Mutating a minibinder against a ParE-like toxin

The starting design is a three-helix, 64-residue minibinder that lays its third helix across a ParE-like toxin from a Flavobacteriaceae type II ParDE toxin-antitoxin system.

Target: MSYKVLISDEAYFDISDAMFWYHTKQVELKTQFLSEIKSSIEPYHIQKRYKSVRILFLKTFPFGIHFTIQDNTVKVIAVFHTSKNPQNWTKQF

Starting binder: LRYFMAKLNTGTLSKAEYRKLKPEVEARLAKSEEAAKDDPNSEKIQKDIGILELALVSIDMALN

Structure prediction before any mutation:
């Protein structure tokens, strides 16, 4: 049985915005940020580490990943900067 | 770009469909990277590149 990772439109824009910001600082930071996003959302990593957690935090960058798990699918809903507001992951839209 | 995001976000693509989509995303990324040579600090172009790079990450995860 294979696992799937889906990325919402909001999360695409969240990640692209952050990538642009790091690109303006150093191109290597953009690459590192994307690499850490990839490793954090890989199905084996999530299944091993986060059984019922809906938010995980990156280690190197001040960002949290809001996701859901349904069956064998991880859906990344949003990516937010943790230092601005700890309650960003509970925003109501 | 929303075309690629919408296709990838369906959750219904087969591996063959991912393999077909990958070169389409790569071609679009290459065009955006070429445009960036003329305007490397364009927010629009660089954010498009970021979306396309992330789309390739999603495709690679599905194929591996």
């Amino acid at each position: 049985m294979s696992y799937k990772v889906l990325i919402s439109d909001e999360a695409y824009f969240d990640i692209s915005d952050a990538m642009f910001w790091y690109h303006t600082k150093q191109v290597e930071l953009k690459t590192q940020f994307l690499s850490e996003i990839k490793s954090s959302i890989e199905p084996y990593h999530i299944q091993k580490r986060y059984k019922s957690v809906r938010i995980l935090f990156l280690k190197t960058f001040p960002f949290g990943i809001h996701f859901t798990i349904q069956d064998n699918t991880v859906k990344v809903i949003a990516v937010f900067h943790t230092s601005k507001n700890p309650q960003n992951w509970t925003k109501q839209f | 770009l929303r075309y690629f995001m919408a296709k990838l976000n369906t959750g219904t693509l087969s591996k063959a469909e991912y393999r077909k989509l990958k070169p389409e995303v790569e071609a679009r990324l290459a065009k955006s990277e070429e445009a960036a040579k003329d305007d490397p600090n364009s927010e629009k172009i660089q954010k498009d590149i970021g979306i396309l790079e992330l789309a390739l990450v999603s495709i690679d995860m599905a194929l591996n």

Along that helix, binder K47 pairs with target D17, L54 nestles among target I7, Y12, I15 and L34, and M61 reaches target V5, I41 and E42. From the first helix, binder M5 covers target Y12 and F13. All structures and binding effects here come from prediction, not from the bench. Each trial mutates the reference, the best design so far.

Trial 1 makes K47->H and S58->Q. Besides its salt bridge, K47 meets target S16 and F20; S58 grazes target V5, I7 and Y12. The pair seems inconsequential for predicted binding, so the reference stays. H47 hydrogen-bonds to D17, and Q58 to Y12 and the V5 backbone, perhaps offsetting the lost bridge.

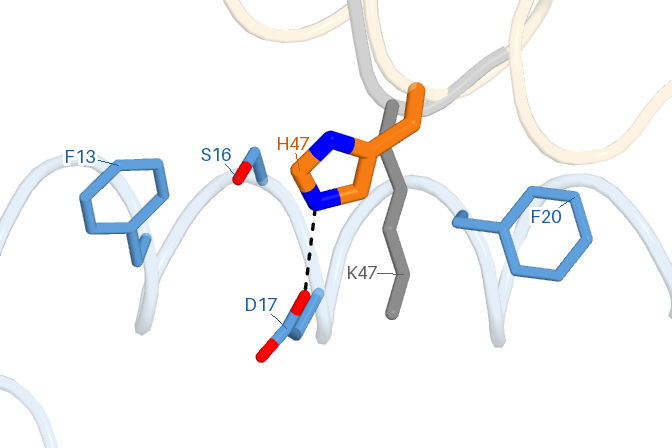
K47->H by target S16, D17 and F20, with the old side chain gray, the new orange and the target blue. Only one of the repeated predictions is pictured each time, with dashes for its possible hydrogen bonds; some don't hold up in repeat predictions, and the text doesn't count them.

Trial 2 tries G50->A and A55->M in the third helix, where G50 skims target S16 and M19, and A55 target Y12. Predicted binding remains comparable, and neither is kept. Both fit more closely against those neighbours, but contacts with target M19 and L34 slip elsewhere, possibly cancelling the gain.

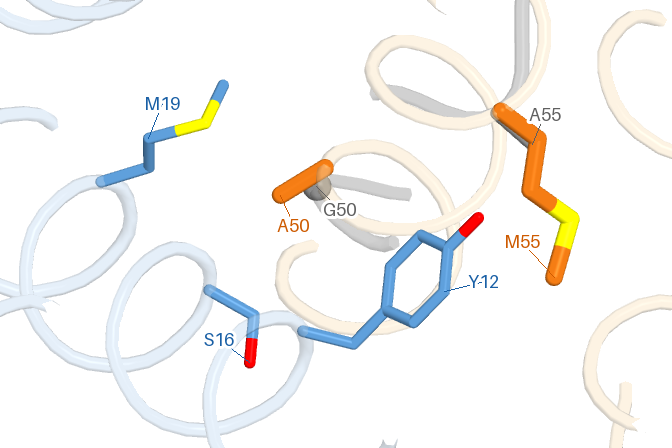
G50->A and A55->M beside target Y12, S16 and M19.

Trial 3 changes both methionines described above, with M5->R and M61->I. The computed verdict is improved binding, and this becomes the reference. R5 still covers target Y12 and F13 and adds a salt bridge to target D9, while I61 keeps methionine's partners with a stiffer, branched side chain. Either could be responsible.

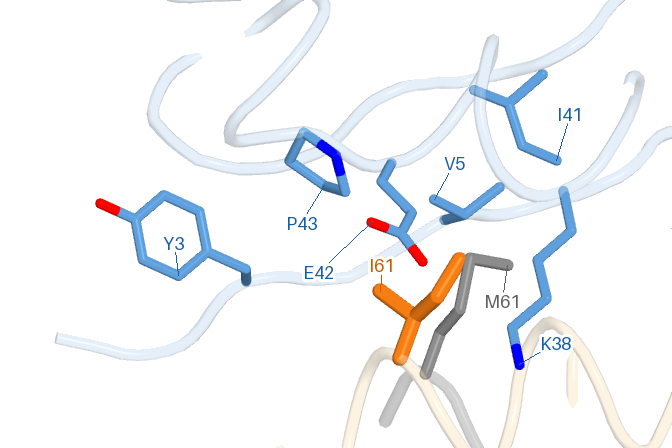
M61->I among target V5, I41 and E42.

Trial 4 combines T12->E, G50->W, A55->V and I61->M. T12, G50 and A55 only brush target K4, M19 and Y12 respectively, while I61 occupies the target V5/I41 patch. The set looks strongly unfavorable to predicted binding and is dropped. W50 spreads over target M19, F20, H23 and K30, but binder Q46 and P40 lose contacts nearby, so the indole may crowd the interface.

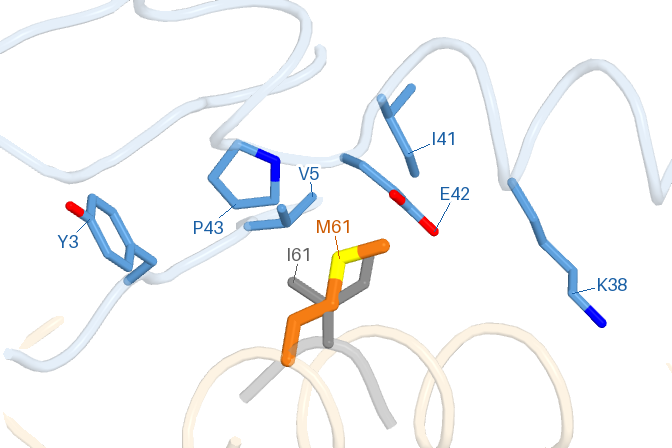
I61->M near target V5, I41 and E42.

Trial 5 brings R5->N, P40->Q, G50->F and L54->V. R5 bridges to target D9, P40's backbone bonds to target H23, G50 skims target M19, and L54 touches target I7, Y12 and I15. Modelled binding deteriorates, and the reference stands. F50 gains broad contact, but N5 loses the bridge, Q40 disengages and V54 falls short of I7, which may together outweigh it.

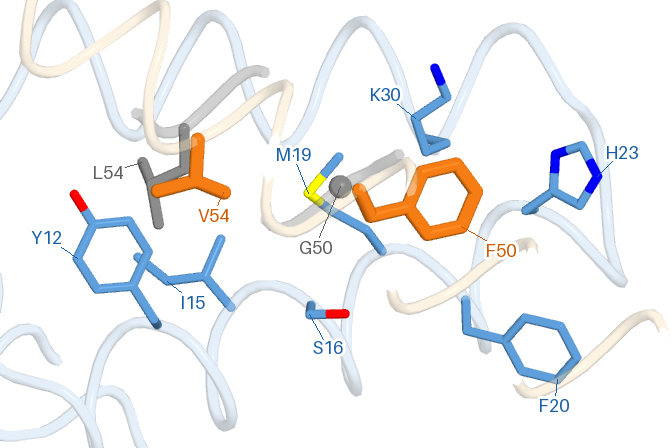
L54->V and G50->F with target Y12, I15, M19 and F20.

Trial 6 introduces K47->Y and I61->Y, replacing the partners of target D17 and I41. Binding is judged worse in the model, so both are discarded. Y47 trades the salt bridge for a hydrogen bond, as histidine did without net cost. Y61 leaves I41 for target K38 and P43, which suggests its ring fits the patch poorly.

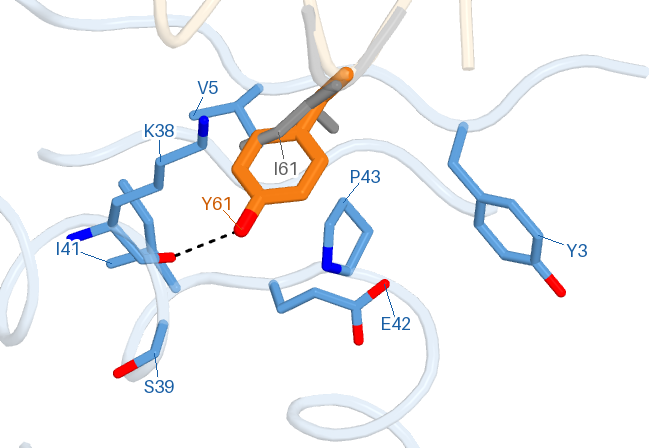
Y61 replacing I61 near target K38, I41 and P43.

Trial 7 pairs K47->E, at the bridge to target D17, with A55->K, at the edge of target Y12. This appears highly unfavorable to predicted binding, and neither is retained. The binder cannot be placed reliably, so there are no new contacts to read, though repulsion between E47 and D17 is a plausible cause.

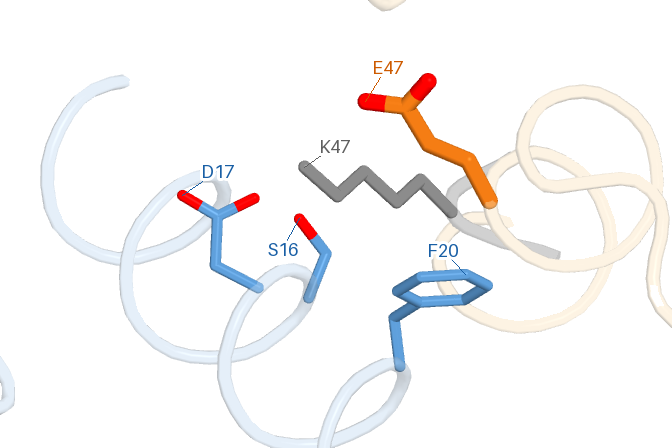
K47->E with target S16, D17 and F20.

Trial 8 makes R5->Y, N9->V, N41->Y and A62->Y. R5 holds target D9, while the others lightly touch the target: N9 at L6 to S8, N41 at F20 and H23, and A62 at Y3. Predicted binding deteriorates sharply, and the set is dropped. V9, Y41 and Y62 all add contact, but Y5 cannot form a salt bridge, one possible source of the loss.

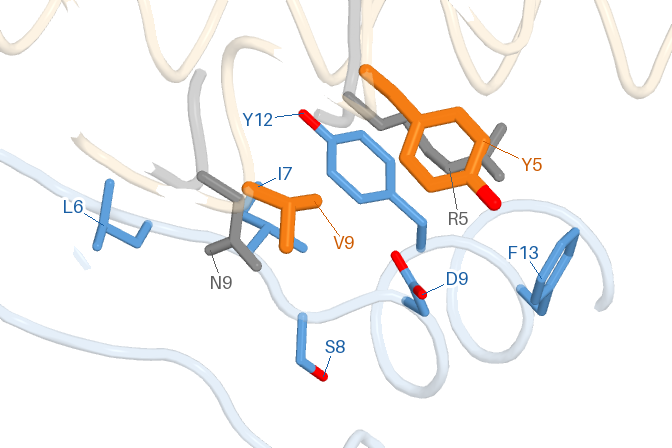
R5->Y and N9->V near target S8, D9 and Y12.

Trial 9 tests N9->D, bordering target L6 to S8, and Y18->F, a second-helix residue grazing target K4. The computed verdict is much worse, leaving the reference unchanged. D9 of the binder gains a salt bridge to target K75, yet backbone bonds from binder L13 to target K4 and binder P40 to target H23 disappear. The binder may have shifted.

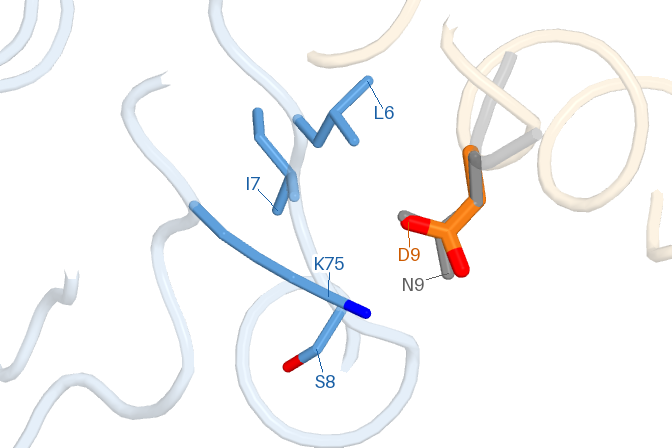
N9->D beside target L6, I7, S8 and K75.

Trial 10 combines E43->D, K47->R, I61->L and A62->H. E43 rests on target F20, K47 pairs with target D17, I61 contacts target V5 and I41, and A62 skims target Y3. These seem unfavorable to predicted binding and are set aside. R47 keeps the bridge, L61 keeps the patch and H62 bonds to the V5 backbone, so the contacts offer little explanation.

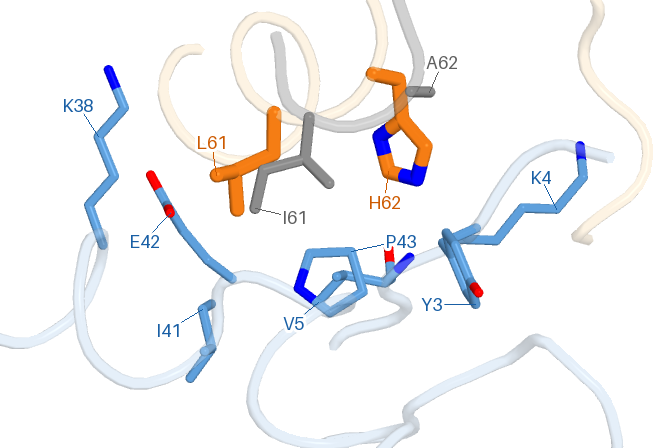
I61->L and A62->H near target K4, V5 and I41.

Trial 11 makes R5->K, L13->E, S42->N and D60->N. R5 spans target D9, Y12 and F13, L13's backbone bonds to target K4, S42 brushes target F20, and D60 has no consistent partner. Modelled binding declines, and none is kept. K5 preserves the bridge, but it and binder I51 lose F13, while binder E43 comes close to the like-charged target D17. Any of these may contribute.

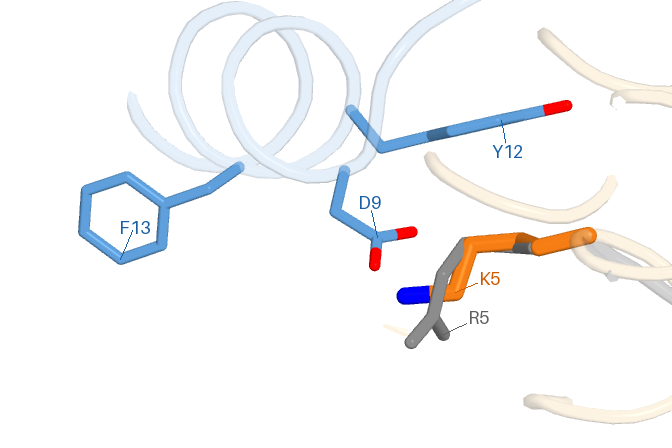
R5->K facing target D9, Y12 and F13.

Trial 12 tries L8->F, which replaces a residue scarcely reaching target L6 and Y12, and P40->N, in the loop bonded to target H23. The predicted verdict is far worse, so the reference holds. N40 keeps that backbone bond and F8 gains nothing, while the binder L13 bond to target K4 goes. The mutations may disturb the binder's own fold.

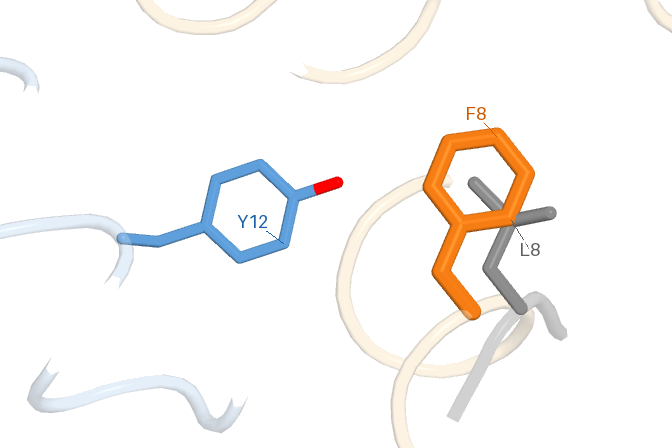
L8->F near target Y12.

Trial 13 brings R5->K, L8->W, Q46->L and I51->A. R5 bridges to target D9, L8 is peripheral, Q46 lies against target F20 and H23, and I51 covers target Y12, F13 and S16. The combination looks very unfavorable to predicted binding and is dropped. K5 and L46 keep their partners, but W8 finds none and A51 gives up F13 and S16, probably leaving a gap.

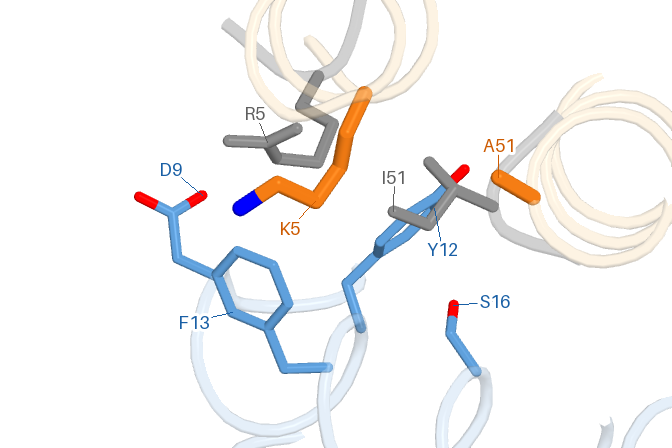
R5->K and I51->A by target D9, Y12, F13 and S16.

Trial 14 pairs G11->E, in the loop whose backbone bonds to target K4, with I51->Q, over target Y12, F13 and S16. Computed binding stays comparable, and the reference is retained. E11 adds a salt bridge to target K75, and Q51 loses F13 but hydrogen-bonds to S16. Polar gains may balance the lost hydrophobic contact.

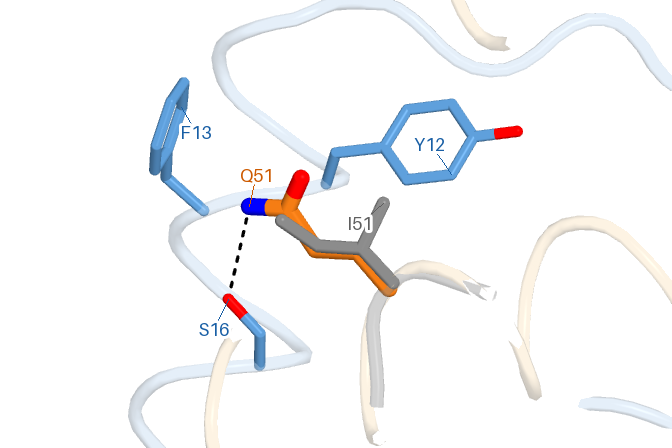
I51->Q beside target Y12, F13 and S16.

Trial 15 makes R5->M, A55->M, V57->I and I61->M. R5 and I61 hold target D9 and the V5/I41 patch, A55 skims target Y12, and V57 meets target L34 and K38. The model's verdict is weaker binding, and the set is discarded. M55 and I57 sit against the same neighbours, but the D9 bridge goes, as does binder E53's bridge to target K30. The decline is consistent with undoing trial 3.

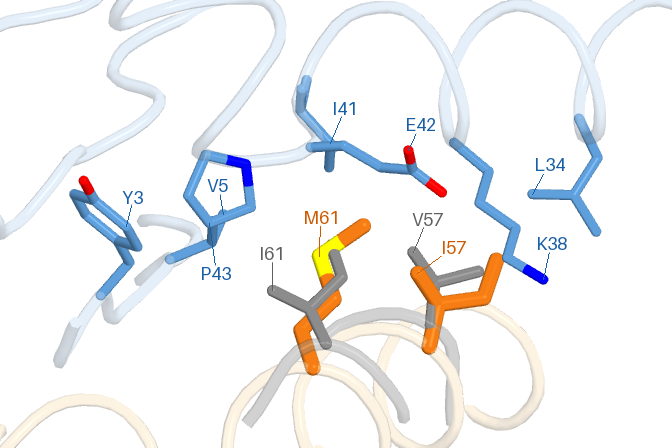
I61->M and V57->I along target V5, L34, K38 and I41.

Trial 16 combines R5->E, N9->T, K47->A and A55->M. R5 and K47 pair with target D9 and D17, while N9 and A55 make only glancing contact. This seems severely unfavorable to predicted binding, and nothing carries forward. T9 and M55 both meet target Y12, but A47 cannot reach D17 and E5 puts an acid beside D9. Lost attraction and added repulsion are the likely reasons.

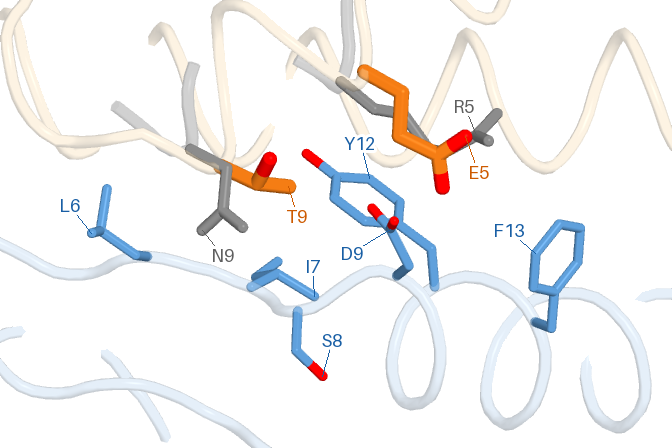
N9->T and R5->E near target S8, D9 and Y12.

Trial 17 tests N9->G and S42->N, at positions that brush target L6 to S8 and target F20 respectively. Predicted binding remains about the same, so the reference stays. Both remain marginal to the interface, suggesting that neither original side chain contributes much.

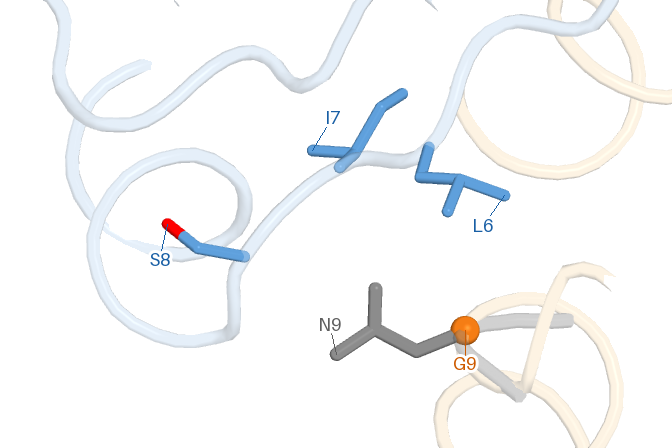
N9->G beside target L6, I7 and S8.

Trial 18 makes N9->G, N41->F, E53->Q and V57->I. N9 and N41 sit loosely by target L6 and H23, E53 bridges to target K30, and V57 meets target L34 and K38. The computed verdict is improved, and all four enter the reference. F41 lies on target H23 and T24, I57 keeps valine's partners, and Q53 loses the bridge but still touches L34, which binder L54 regains. Added hydrophobic contact may explain the gain, though no mutation is isolated.

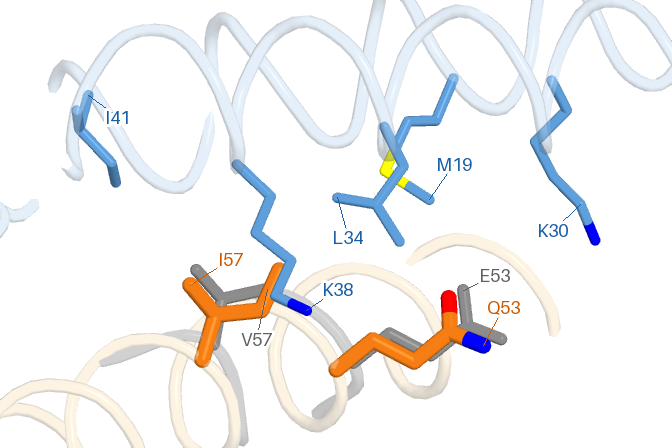
V57->I and E53->Q by target K30, L34 and K38.

Trial 19 pairs L8->F and Y18->F, where the old residues graze target L6 and Y12, and target K4, respectively. They appear strongly unfavorable to predicted binding and are not kept. Neither gains contact, and binder R5 and I51 both lose target F13. Each also featured in an earlier steep decline, hinting that L8 and Y18 support the binder's shape.

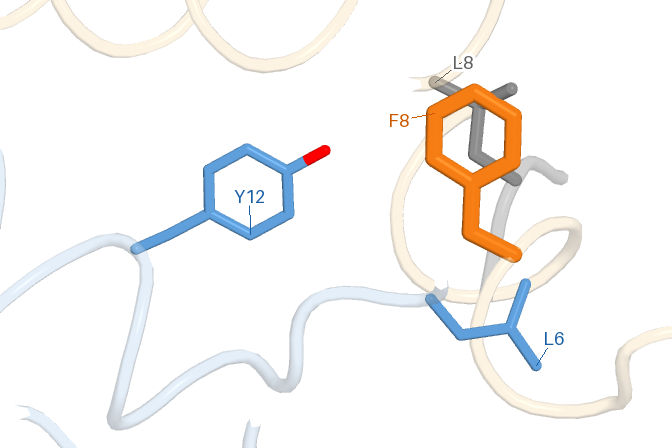
L8->F near target L6 and Y12.

The best design overall comes from trial 18 and carries M5->R, N9->G, N41->F, E53->Q, V57->I and M61->I. It is predicted to bind far better than the start, with a confidently modelled interface.

Final binder: LRYFRAKLGTGTLSKAEYRKLKPEVEARLAKSEEAAKDDPFSEKIQKDIGILQLALISIDIALN

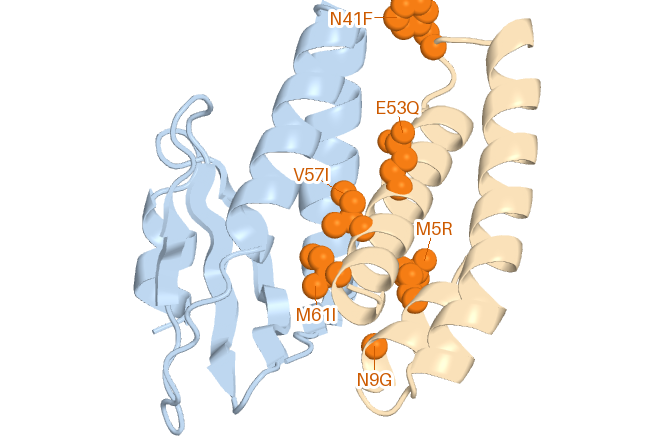
The final complex, target pale blue and binder pale orange, with side chains that differ from the start as orange spheres.

For this target, the predictions favor a helix with medium-sized aliphatic side chains: I51 over target Y12 and F13, L54 among target I7, Y12, I15 and L34, I57 against target L34 and K38, and I61 at target V5 and I41. They favor arginine at binder position 5, spanning target D9, Y12 and F13, and lysine at 47 facing target D17, although histidine at 47 and glutamine at 51 are tolerated in the pairs tried. Binder F41 and Q46 cover the region around target H23, and loop backbones hold target K4 and H23. The bridge to target K30 looks dispensable.

Since the mutations come in groups, the cautions are inferences. The predictions argue against acids at binder positions 5 and 47, aromatic rings at 8, 50 and 61, shrinking 51 or 54, and removing the hydroxyl of Y18. Extra contacts appear worth little when they come at the expense of those already holding the interface.